The starting design was a 90-residue minibinder directed at the enamine deaminase RidA from Alphaproteobacteria.

Target sequence: MAKITRTNPEGISKPFSNYSHVVTAEGAQKLVFCAGQVGADVDGKVLPPDDFDAQAKMVMANLTKALAAGGAKIADVTKITIYICNPHDVPKARGLLQTYFAGAAPASTLCILRGLANPNFLLEIEAIAAV

Starting binder sequence: GIREIIRLIREGMKAVKGDEELKRKAIRAVRRDPELLRELVRSVNIAIEQGKSDNYLARTAFNRLSRYLYFEGDYEVSLKLYEAKPKIKV

Co-folded model of the target and the binder:
Amino acid sequence: MAKITRTNPEGISKPFSNYSHVVTAEGAQKLVFCAGQVGADVDGKVLPPDDFDAQAKMVMANLTKALAAGGAKIADVTKITIYICNPHDVPKARGLLQTYFAGAAPASTLCILRGLANPNFLLEIEAIAAV
Amino acid sequence: GIREIIRLIREGMKAVKGDEELKRKAIRAVRRDPELLRELVRSVNIAIEQGKSDNYLARTAFNRLSRYLYFEGDYEVSLKLYEAKPKIKV
């Protein structure tokens, strides 16, 4: 079982949302790498291209399933990268950290991209977990 | 084509009645930037292939326009388009 430590060192500004600047996993038996999850259902149908909240719920459901396939939970996530496409969605993207990772502030990167592989994907989230 | 994109912009603008400046600026952006037009057409065509309604297509166009205008520095217009999306019922 990994020893997980979450820290925000002096000399770096306070995190802008519910994440940690540094997460360490000591003695991990397994690393779980999840491909980026998108707002598509089991048939690959893209959720509404203007509904960030609906796509985000699907992304988090898909990520939870991907983690579970590797034997991990959201609490085991050490690092995420959140990709969005509309800058106006930044507050909602930050809110996902509060909603889904409240008890386990992972290291986090948030990037605003010109687009994702399907132009109607509003966000994509990839994750690394340690168990 | 451009005529379909302009039609969808006009249809979506019904949800923000009285904002003729917003409509004019959105249509002008589509007319002056061929890359924006190609991106809008691609995004809309994918939604058409999935059987989506005209209101869904209009919201798709507004989302792409809001992103484009943000990066062009037209932040006020970008925000107005972003905020108009949920007023277009699907």
């Amino acid at each position: 079982m990994a020893k997980i430590t979450r820290t925000n060192p002096e000399g770096i500004s306070k995190p802008f949302s519910n994440y940690s600047h540094v997460v360490t996993a000591e003695g991990a038996q397994k690393l779980v790498f999840c491909a980026g999850q998108v707002g598509a259902d089991v048939d690959g149908k893209v959720l509404p291209p203007d509904d960030f909240d609906a796509q985000a719920k699907m992304v988090m459901a898909n990520l939870t399933k991907a983690l579970a396939a590797g034997g991990a939970k959201i609490a085991d996530v050490t690092k995420i990268t959140i990709y969005i496409c509309n800058p106006h969605d930044v507050p909602k993207a930050r809110g996902l950290l509060q909603t889904y990772f409240a008890g386990a502030a992972p290291a986090s990167t948030l990037c605003i991209l010109r687009g994702l592989a399907n132009p109607n994907f509003l966000l994509e989230i990839e994750a690394i977990a340690a168990v | 084509g451009i005529r379909e994109i302009i039609r969808l912009i006009r249809e979506g603008m019904k949800a923000v009645k009285g904002d003729e400046e917003l409509k004019r600026k959105a249509i002008r952006a589509v007319r002056r930037d061929p890359e924006l037009l190609r991106e809008l057409v691609r995004s809309v065509n994918i939604a058409i292939e999935q059987g989506k309604s005209d209101n869904y297509l209009a919201r798709t166009a507004f989302n792409r326009l809001s992103r484009y205008l943000y990066f062009e520095g037209d932040y006020e217009v970008s925000l107005k388009l972003y905020e108009a999306k949920p007023k277009i019922k699907v």

All structures and binding effects described here, however plausible, were computed and not measured.

The binder lay across a surface formed largely by loops. Its third helix rested on target Pro119 and Asn120 and reached Lys45 and Arg114. The fourth ran from target Pro48, Pro49 and Asp50 to Asn86 and Pro87, and the fifth met target Asn86, His88 and Asp89. Each variant was compared with its parent, the best design up to that point. All substitutions were in the binder.

## Glu35 to Asp and Arg59 to His

Glu35, in the third helix, formed a salt bridge with target Arg114, while Arg59, in the fourth, lay against target Asp50 and paired with its charge. Relative to the parent, changing them to Asp and His sharply lowered predicted affinity. No reliable binding arrangement emerged. Histidine is shorter than arginine and mostly uncharged, so it may have served Asp50 poorly, but this variant could not separate the substitutions.

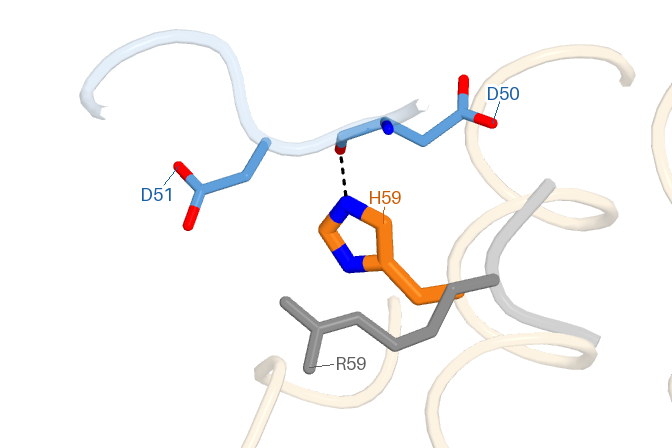
Arg59 to His near target Asp50 and Asp51, with the old side chain in gray, the new one in orange and target residues in blue. Here and below, any dashes link polar atoms that lie close in one sampled model; the description keeps to bonds found in a majority of the models.

## Arg67 to Leu

Arg67, in the fourth helix, hydrogen-bonded to the target backbone at Cys85 and Arg114 and touched Cys85 and Asn86. With Leu substituted, the binder was expected to fall far short of the parent. Its placement became uncertain, leaving no contacts to interpret. Leucine may have fitted this spot poorly while offering no hydrogen bonds in compensation.

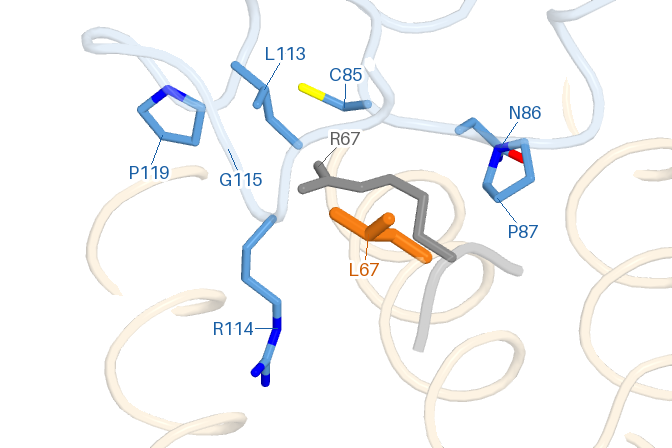
Arg67 to Leu beside target Cys85, Asn86 and Arg114.

## Tyr70 to Gly

Tyr70, further along the fourth helix, rested on target Pro87. The Gly variant's predicted binding was judged worse. Gly70 made no lasting contact, and binder Asn63 traded its hydrogen bond with target Asn86 for one to the Pro49 backbone. Removing the ring probably uncovered the proline, and glycine may also have loosened the helix.

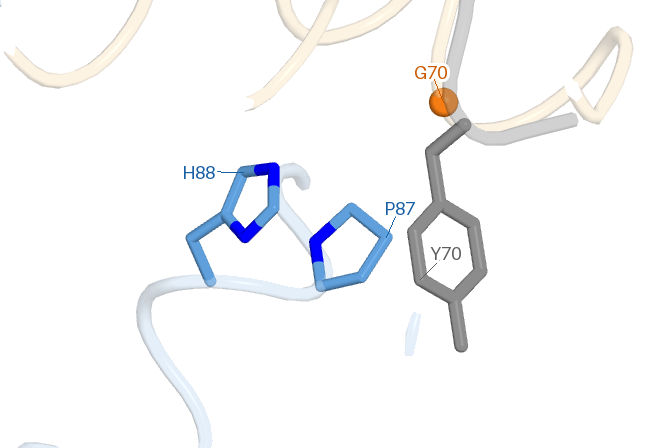
Tyr70 to Gly beside target Pro87 and His88.

## Lys85 to Arg

Lys85, in the fifth helix, only grazed target Asp50. Its replacement by Arg was predicted to weaken binding. The variant could not be placed on the target with confidence, a result that so marginal a contact did not explain.

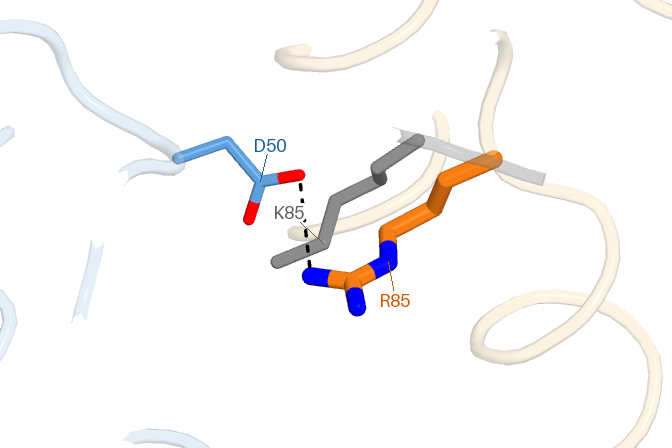
Lys85 to Arg near target Asp50.

## Tyr56 to His

Tyr56, in the fourth helix, lay against target Pro48 and Pro49. Following its change to His, the modelled complex was more stable. His56 touched target Asp50 and hydrogen-bonded to it, binder Lys52 exchanged an unfavorable approach to target Lys45 for contact with Pro49, and binder Arg64 gained a hydrogen bond to the target backbone at Pro119. The smaller, polar ring apparently suited the acidic end of this loop. His56 was carried forward.

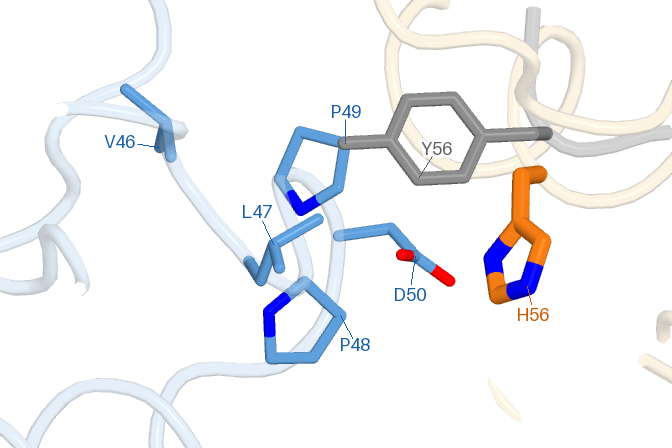
Tyr56 to His beside target Pro48, Pro49 and Asp50.

## Ile46 to Leu

Ile46, in the third helix, covered target Pro119. With Leu in its place, the binder was predicted to match the parent. Leu46 covered the same proline, suggesting that either isomer supplied enough nonpolar surface, although binder Arg64 lost its backbone hydrogen bond and approached the like-charged target Arg114. Ile46 was retained.

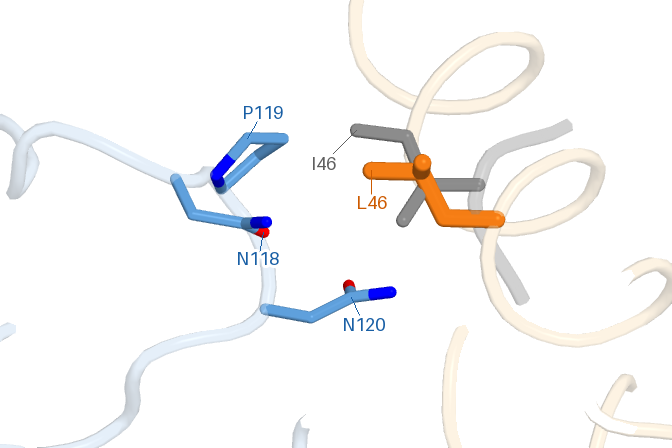
Ile46 to Leu beside target Asn118, Pro119 and Asn120.

## Arg67 to Val

Arg67 still touched target Cys85 and Asn86 and bonded to the backbone of Cys85 and Arg114. Against the parent, substituting Val greatly raised predicted affinity. Val67 sat against target Asn86, and binder Tyr70 extended its contact to His88. The arginine's hydrogen bonds were evidently dispensable. A compact side chain, branched close to the backbone, may have let the helix settle where the longer leucine had not. Val67 joined His56 in the parent.

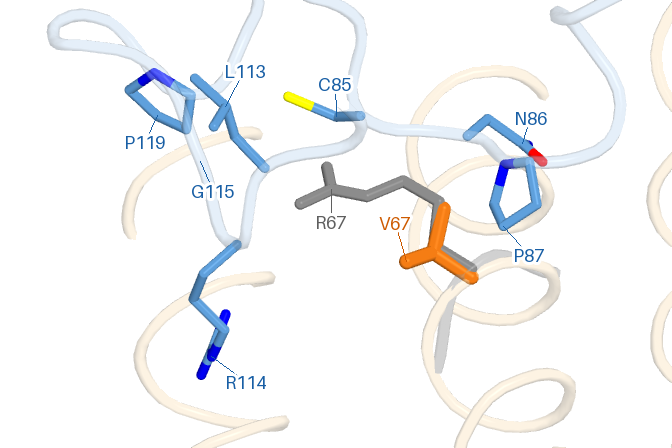
Arg67 to Val beside target Cys85, Asn86 and Pro87.

## Ile46 to Val and Tyr70 to Ile

Ile46 lay on target Pro119, and Tyr70 on Pro87 and His88. With Val and Ile at these respective positions, the binder was expected to underperform the parent badly. Val46 met target Asn120 instead, while Ile70 kept the tyrosine's partners. Binder Ser43 lost its packing on target Pro119, Phe71 left Pro87, and the Glu35 salt bridge disappeared. Poorer coverage of the prolines was a plausible cause, though neither substitution was tested alone.

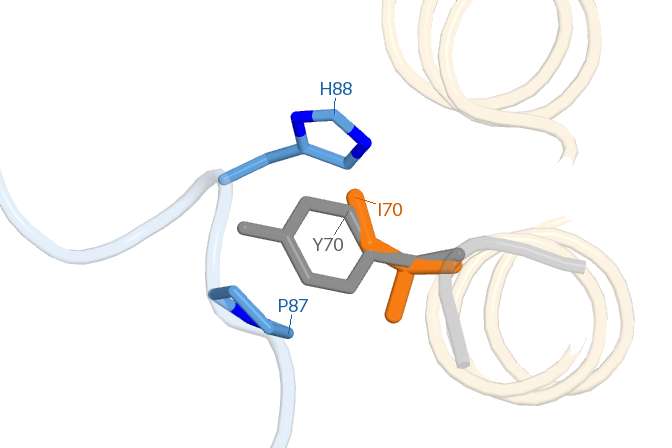
Tyr70 to Ile beside target Pro87 and His88.

## Glu39 to Tyr

In the parent, Glu39 of the third helix formed a salt bridge with target Arg114. The Tyr variant's predicted binding was judged about equivalent. Tyr39 lay on target Pro119, and binder Arg64 moved its backbone hydrogen bond from Pro119 to Arg114. The new packing may have offset the lost charge pair, or that pair may have contributed little. Glu39 was kept.

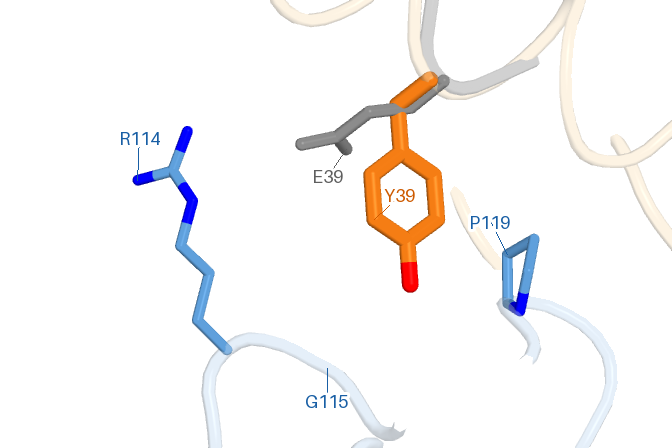
Glu39 to Tyr near target Arg114 and Pro119.

## Glu35 to Leu and Tyr82 to Phe

Glu35 paired with target Arg114. Tyr82, in the fifth helix, lay across target Asn86, His88 and Asp89, hydrogen-bonding to Asp89 and the His88 backbone. Changing them to Leu and Phe was predicted to weaken binding greatly. Leu35 found no stable partner, and Phe82 preserved the packing without the hydrogen bonds. The missing hydroxyl was a likely contributor, although an exposed leucine could have carried its own cost.

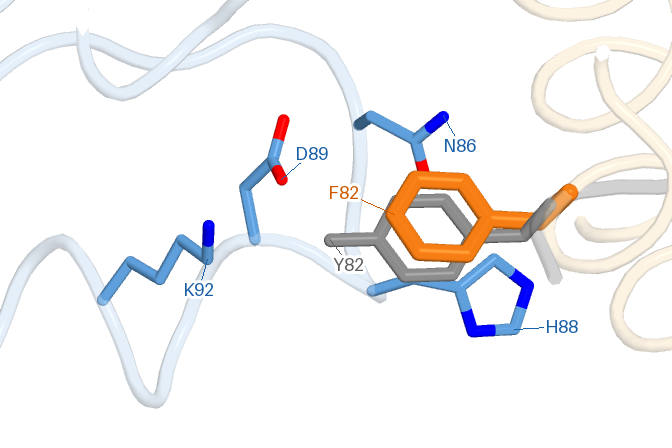
Tyr82 to Phe beside target Asn86, His88 and Asp89.

## Ser43 to Asn and Val67 to Met

Ser43, in the third helix, touched target Pro119 and hydrogen-bonded to Asn120 through both side chain and backbone, while Val67 met target Asn86. After their replacement by Asn and Met, the modelled complex was much less stable. The binder shifted, and although Met67 touched target Cys85 and Asn86, Asn43 held no consistent contact. Binder Arg42 left target Pro119, and Glu35 and Glu39 parted from Arg114. Either larger side chain might have displaced the helices.

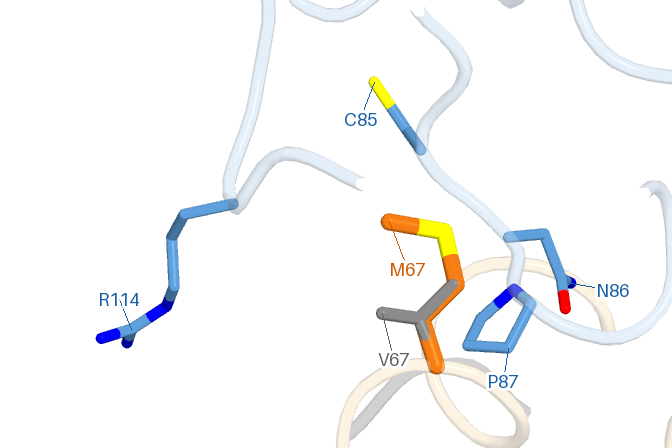
Val67 to Met beside target Cys85, Asn86 and Pro87.

## Glu35 to Asp

Glu35, the salt-bridge partner of target Arg114, was next shortened to Asp on its own. The binder was predicted to perform much like the parent, which was retained. Asp35 made no persistent contact, so the bridge appeared expendable. This pointed to Arg59 to His as the likelier source of the first variant's loss, although the parents differed.

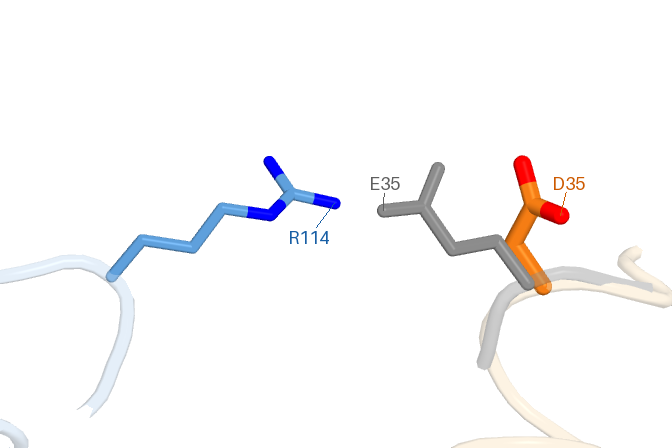
Glu35 to Asp near target Arg114.

## Leu79 to Met

Leu79, in the fifth helix, rested on target His88. Substituting Met kept predicted affinity near the parent's level. Met79 made the same contact, suggesting that either nonpolar chain could cover the histidine. Leu79 remained.

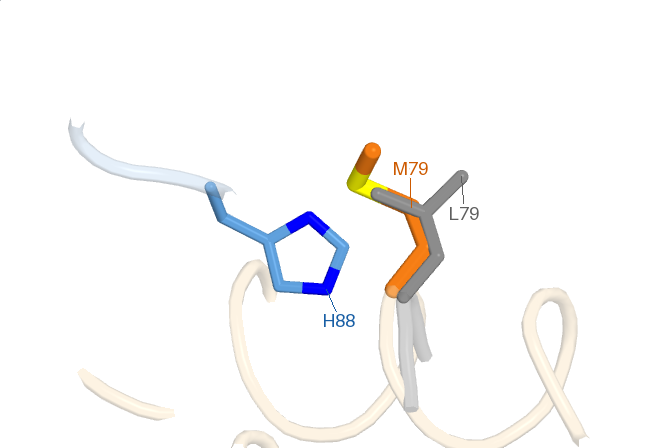
Leu79 to Met beside target His88.

## Val67 to Leu

Val67 sat against target Asn86. With Leu there, the binder was expected to trail the parent by a wide margin. Once again, no dependable placement was found. Leucine had now fared poorly in two backgrounds, which suggested that shape mattered here more than hydrophobicity alone.

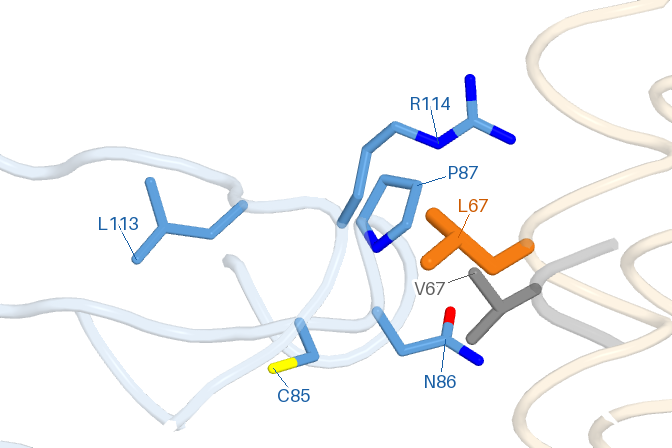
Val67 to Leu beside target Cys85, Asn86 and Pro87.

## Arg42 to Lys and Arg64 to Glu

Arg42, in the third helix, touched target Pro119 and bonded to the Ala117 backbone. Arg64, in the fourth, bonded to the target backbone at Pro119 but lay near the like-charged Arg114. Predicted binding of the variant with Lys42 and Glu64 was judged far worse. Neither new residue engaged the target consistently, and binder Glu35 and Glu39 lost their salt bridges. Glutamate cannot donate a hydrogen bond to a backbone carbonyl, which may have outweighed any relief of repulsion, but Lys42 could also have been responsible.

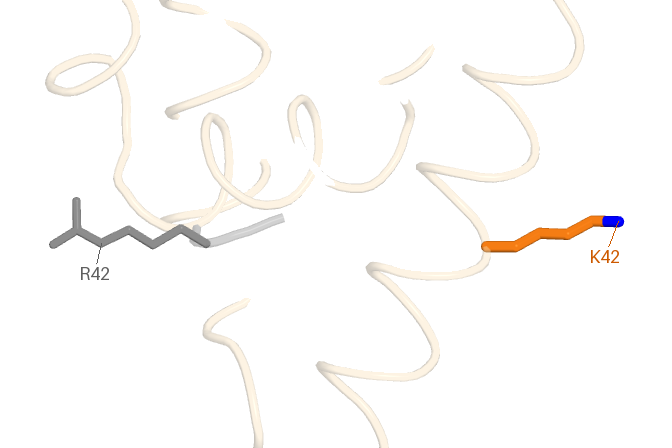
Arg42 to Lys, with the old binder overlaid on the new pose and no target residue near enough to be drawn.

## Lys52 to Tyr and Arg64 to Lys

Lys52, in the loop before the fourth helix, touched target Pro49, while Arg64 bonded to the target's Pro119 backbone near Arg114. Replacing them with Tyr and Lys was predicted to strengthen binding. Tyr52 spread over target Lys45, Leu47, Pro48 and Pro49 and hydrogen-bonded to the Val46 backbone, and binder Gln50 gained a backbone hydrogen bond to Lys45. Lys64 kept the bond to Pro119 without the close approach to Arg114. Broader loop coverage and reduced repulsion could each have helped, despite the loss of packing between binder Ser43 and Pro119 and between Tyr70 and His88. Both substitutions were carried forward.

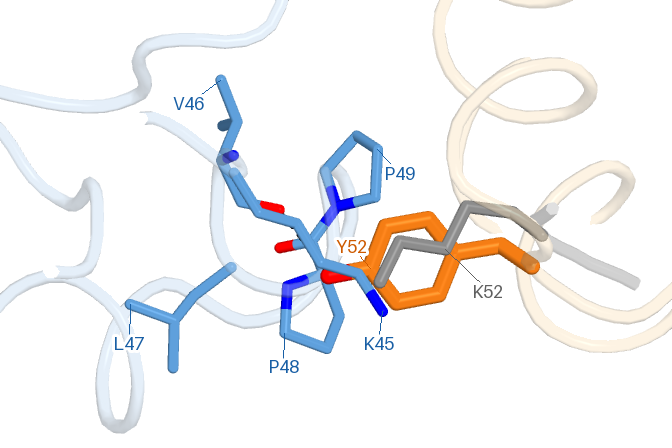
Lys52 to Tyr beside the target loop from Lys45 to Pro49.

## Tyr82 to Asn and Lys85 to Pro

Tyr82 touched target Asn86 and His88 and hydrogen-bonded to Asp89 and the His88 backbone, whereas Lys85 only brushed Asp50. Following their change to Asn and Pro, the modelled complex was far less stable. Asn82 touched target His88 and bonded to Asn86, but binder Asn63 and Ser66 lost their own bonds to Asn86, and Pro85 made no lasting contact. The shorter reach of asparagine, distortion of the helix by proline, or both may have been at fault.

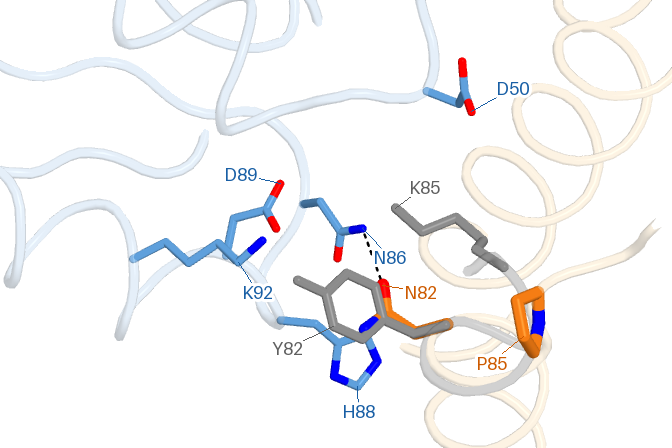
Tyr82 to Asn and Lys85 to Pro near target Asp50, Asn86, His88 and Asp89.

## The final design and the target's preferences

The best design carried Lys52 to Tyr, Tyr56 to His, Arg64 to Lys and Arg67 to Val. It was predicted to bind far better than the starting design, with a confidently modelled interface.

Final binder sequence: GIREIIRLIREGMKAVKGDEELKRKAIRAVRRDPELLRELVRSVNIAIEQGYSDNHLARTAFNKLSVYLYFEGDYEVSLKLYEAKPKIKV

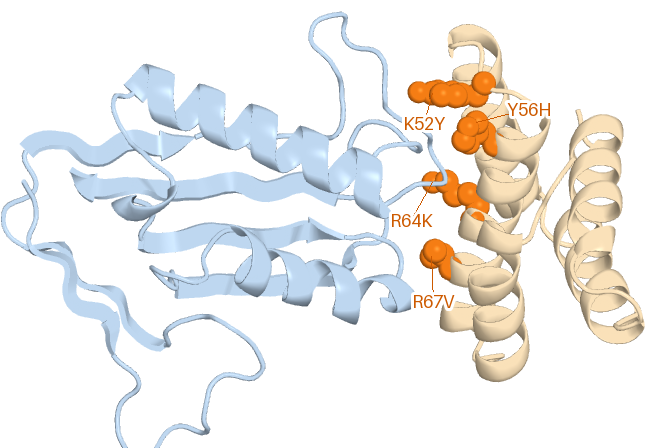
The final complex, with the target in pale blue, the binder in pale orange and side chains that differ from the start as orange spheres.

Along the target loop from Lys45 to Asp50, the predictions favored histidine at binder position 56 and, with less certainty, a broad tyrosine ring at 52 and a long, basic arginine at 59. Around target Asn86 to Asp89, they favored compact valine at 67, hydrogen-bonding residues at 63 and 66, tyrosine at 70, and leucine or methionine at 79. Tyrosine at 82 also appeared valuable, though it was only ever replaced alongside another residue. At target Pro119 and Asn120, they were consistent with arginine at 42, a small serine at 43, isoleucine or leucine at 46, and a hydrogen-bond donor such as lysine at 64.

Salt bridges to target Arg114 appeared individually dispensable. The predictions argued most directly against leucine at binder position 67, glycine at 70 and arginine at 85, and paired substitutions gave reason for caution with larger residues at 43, an acid at 64 and proline in the fifth helix.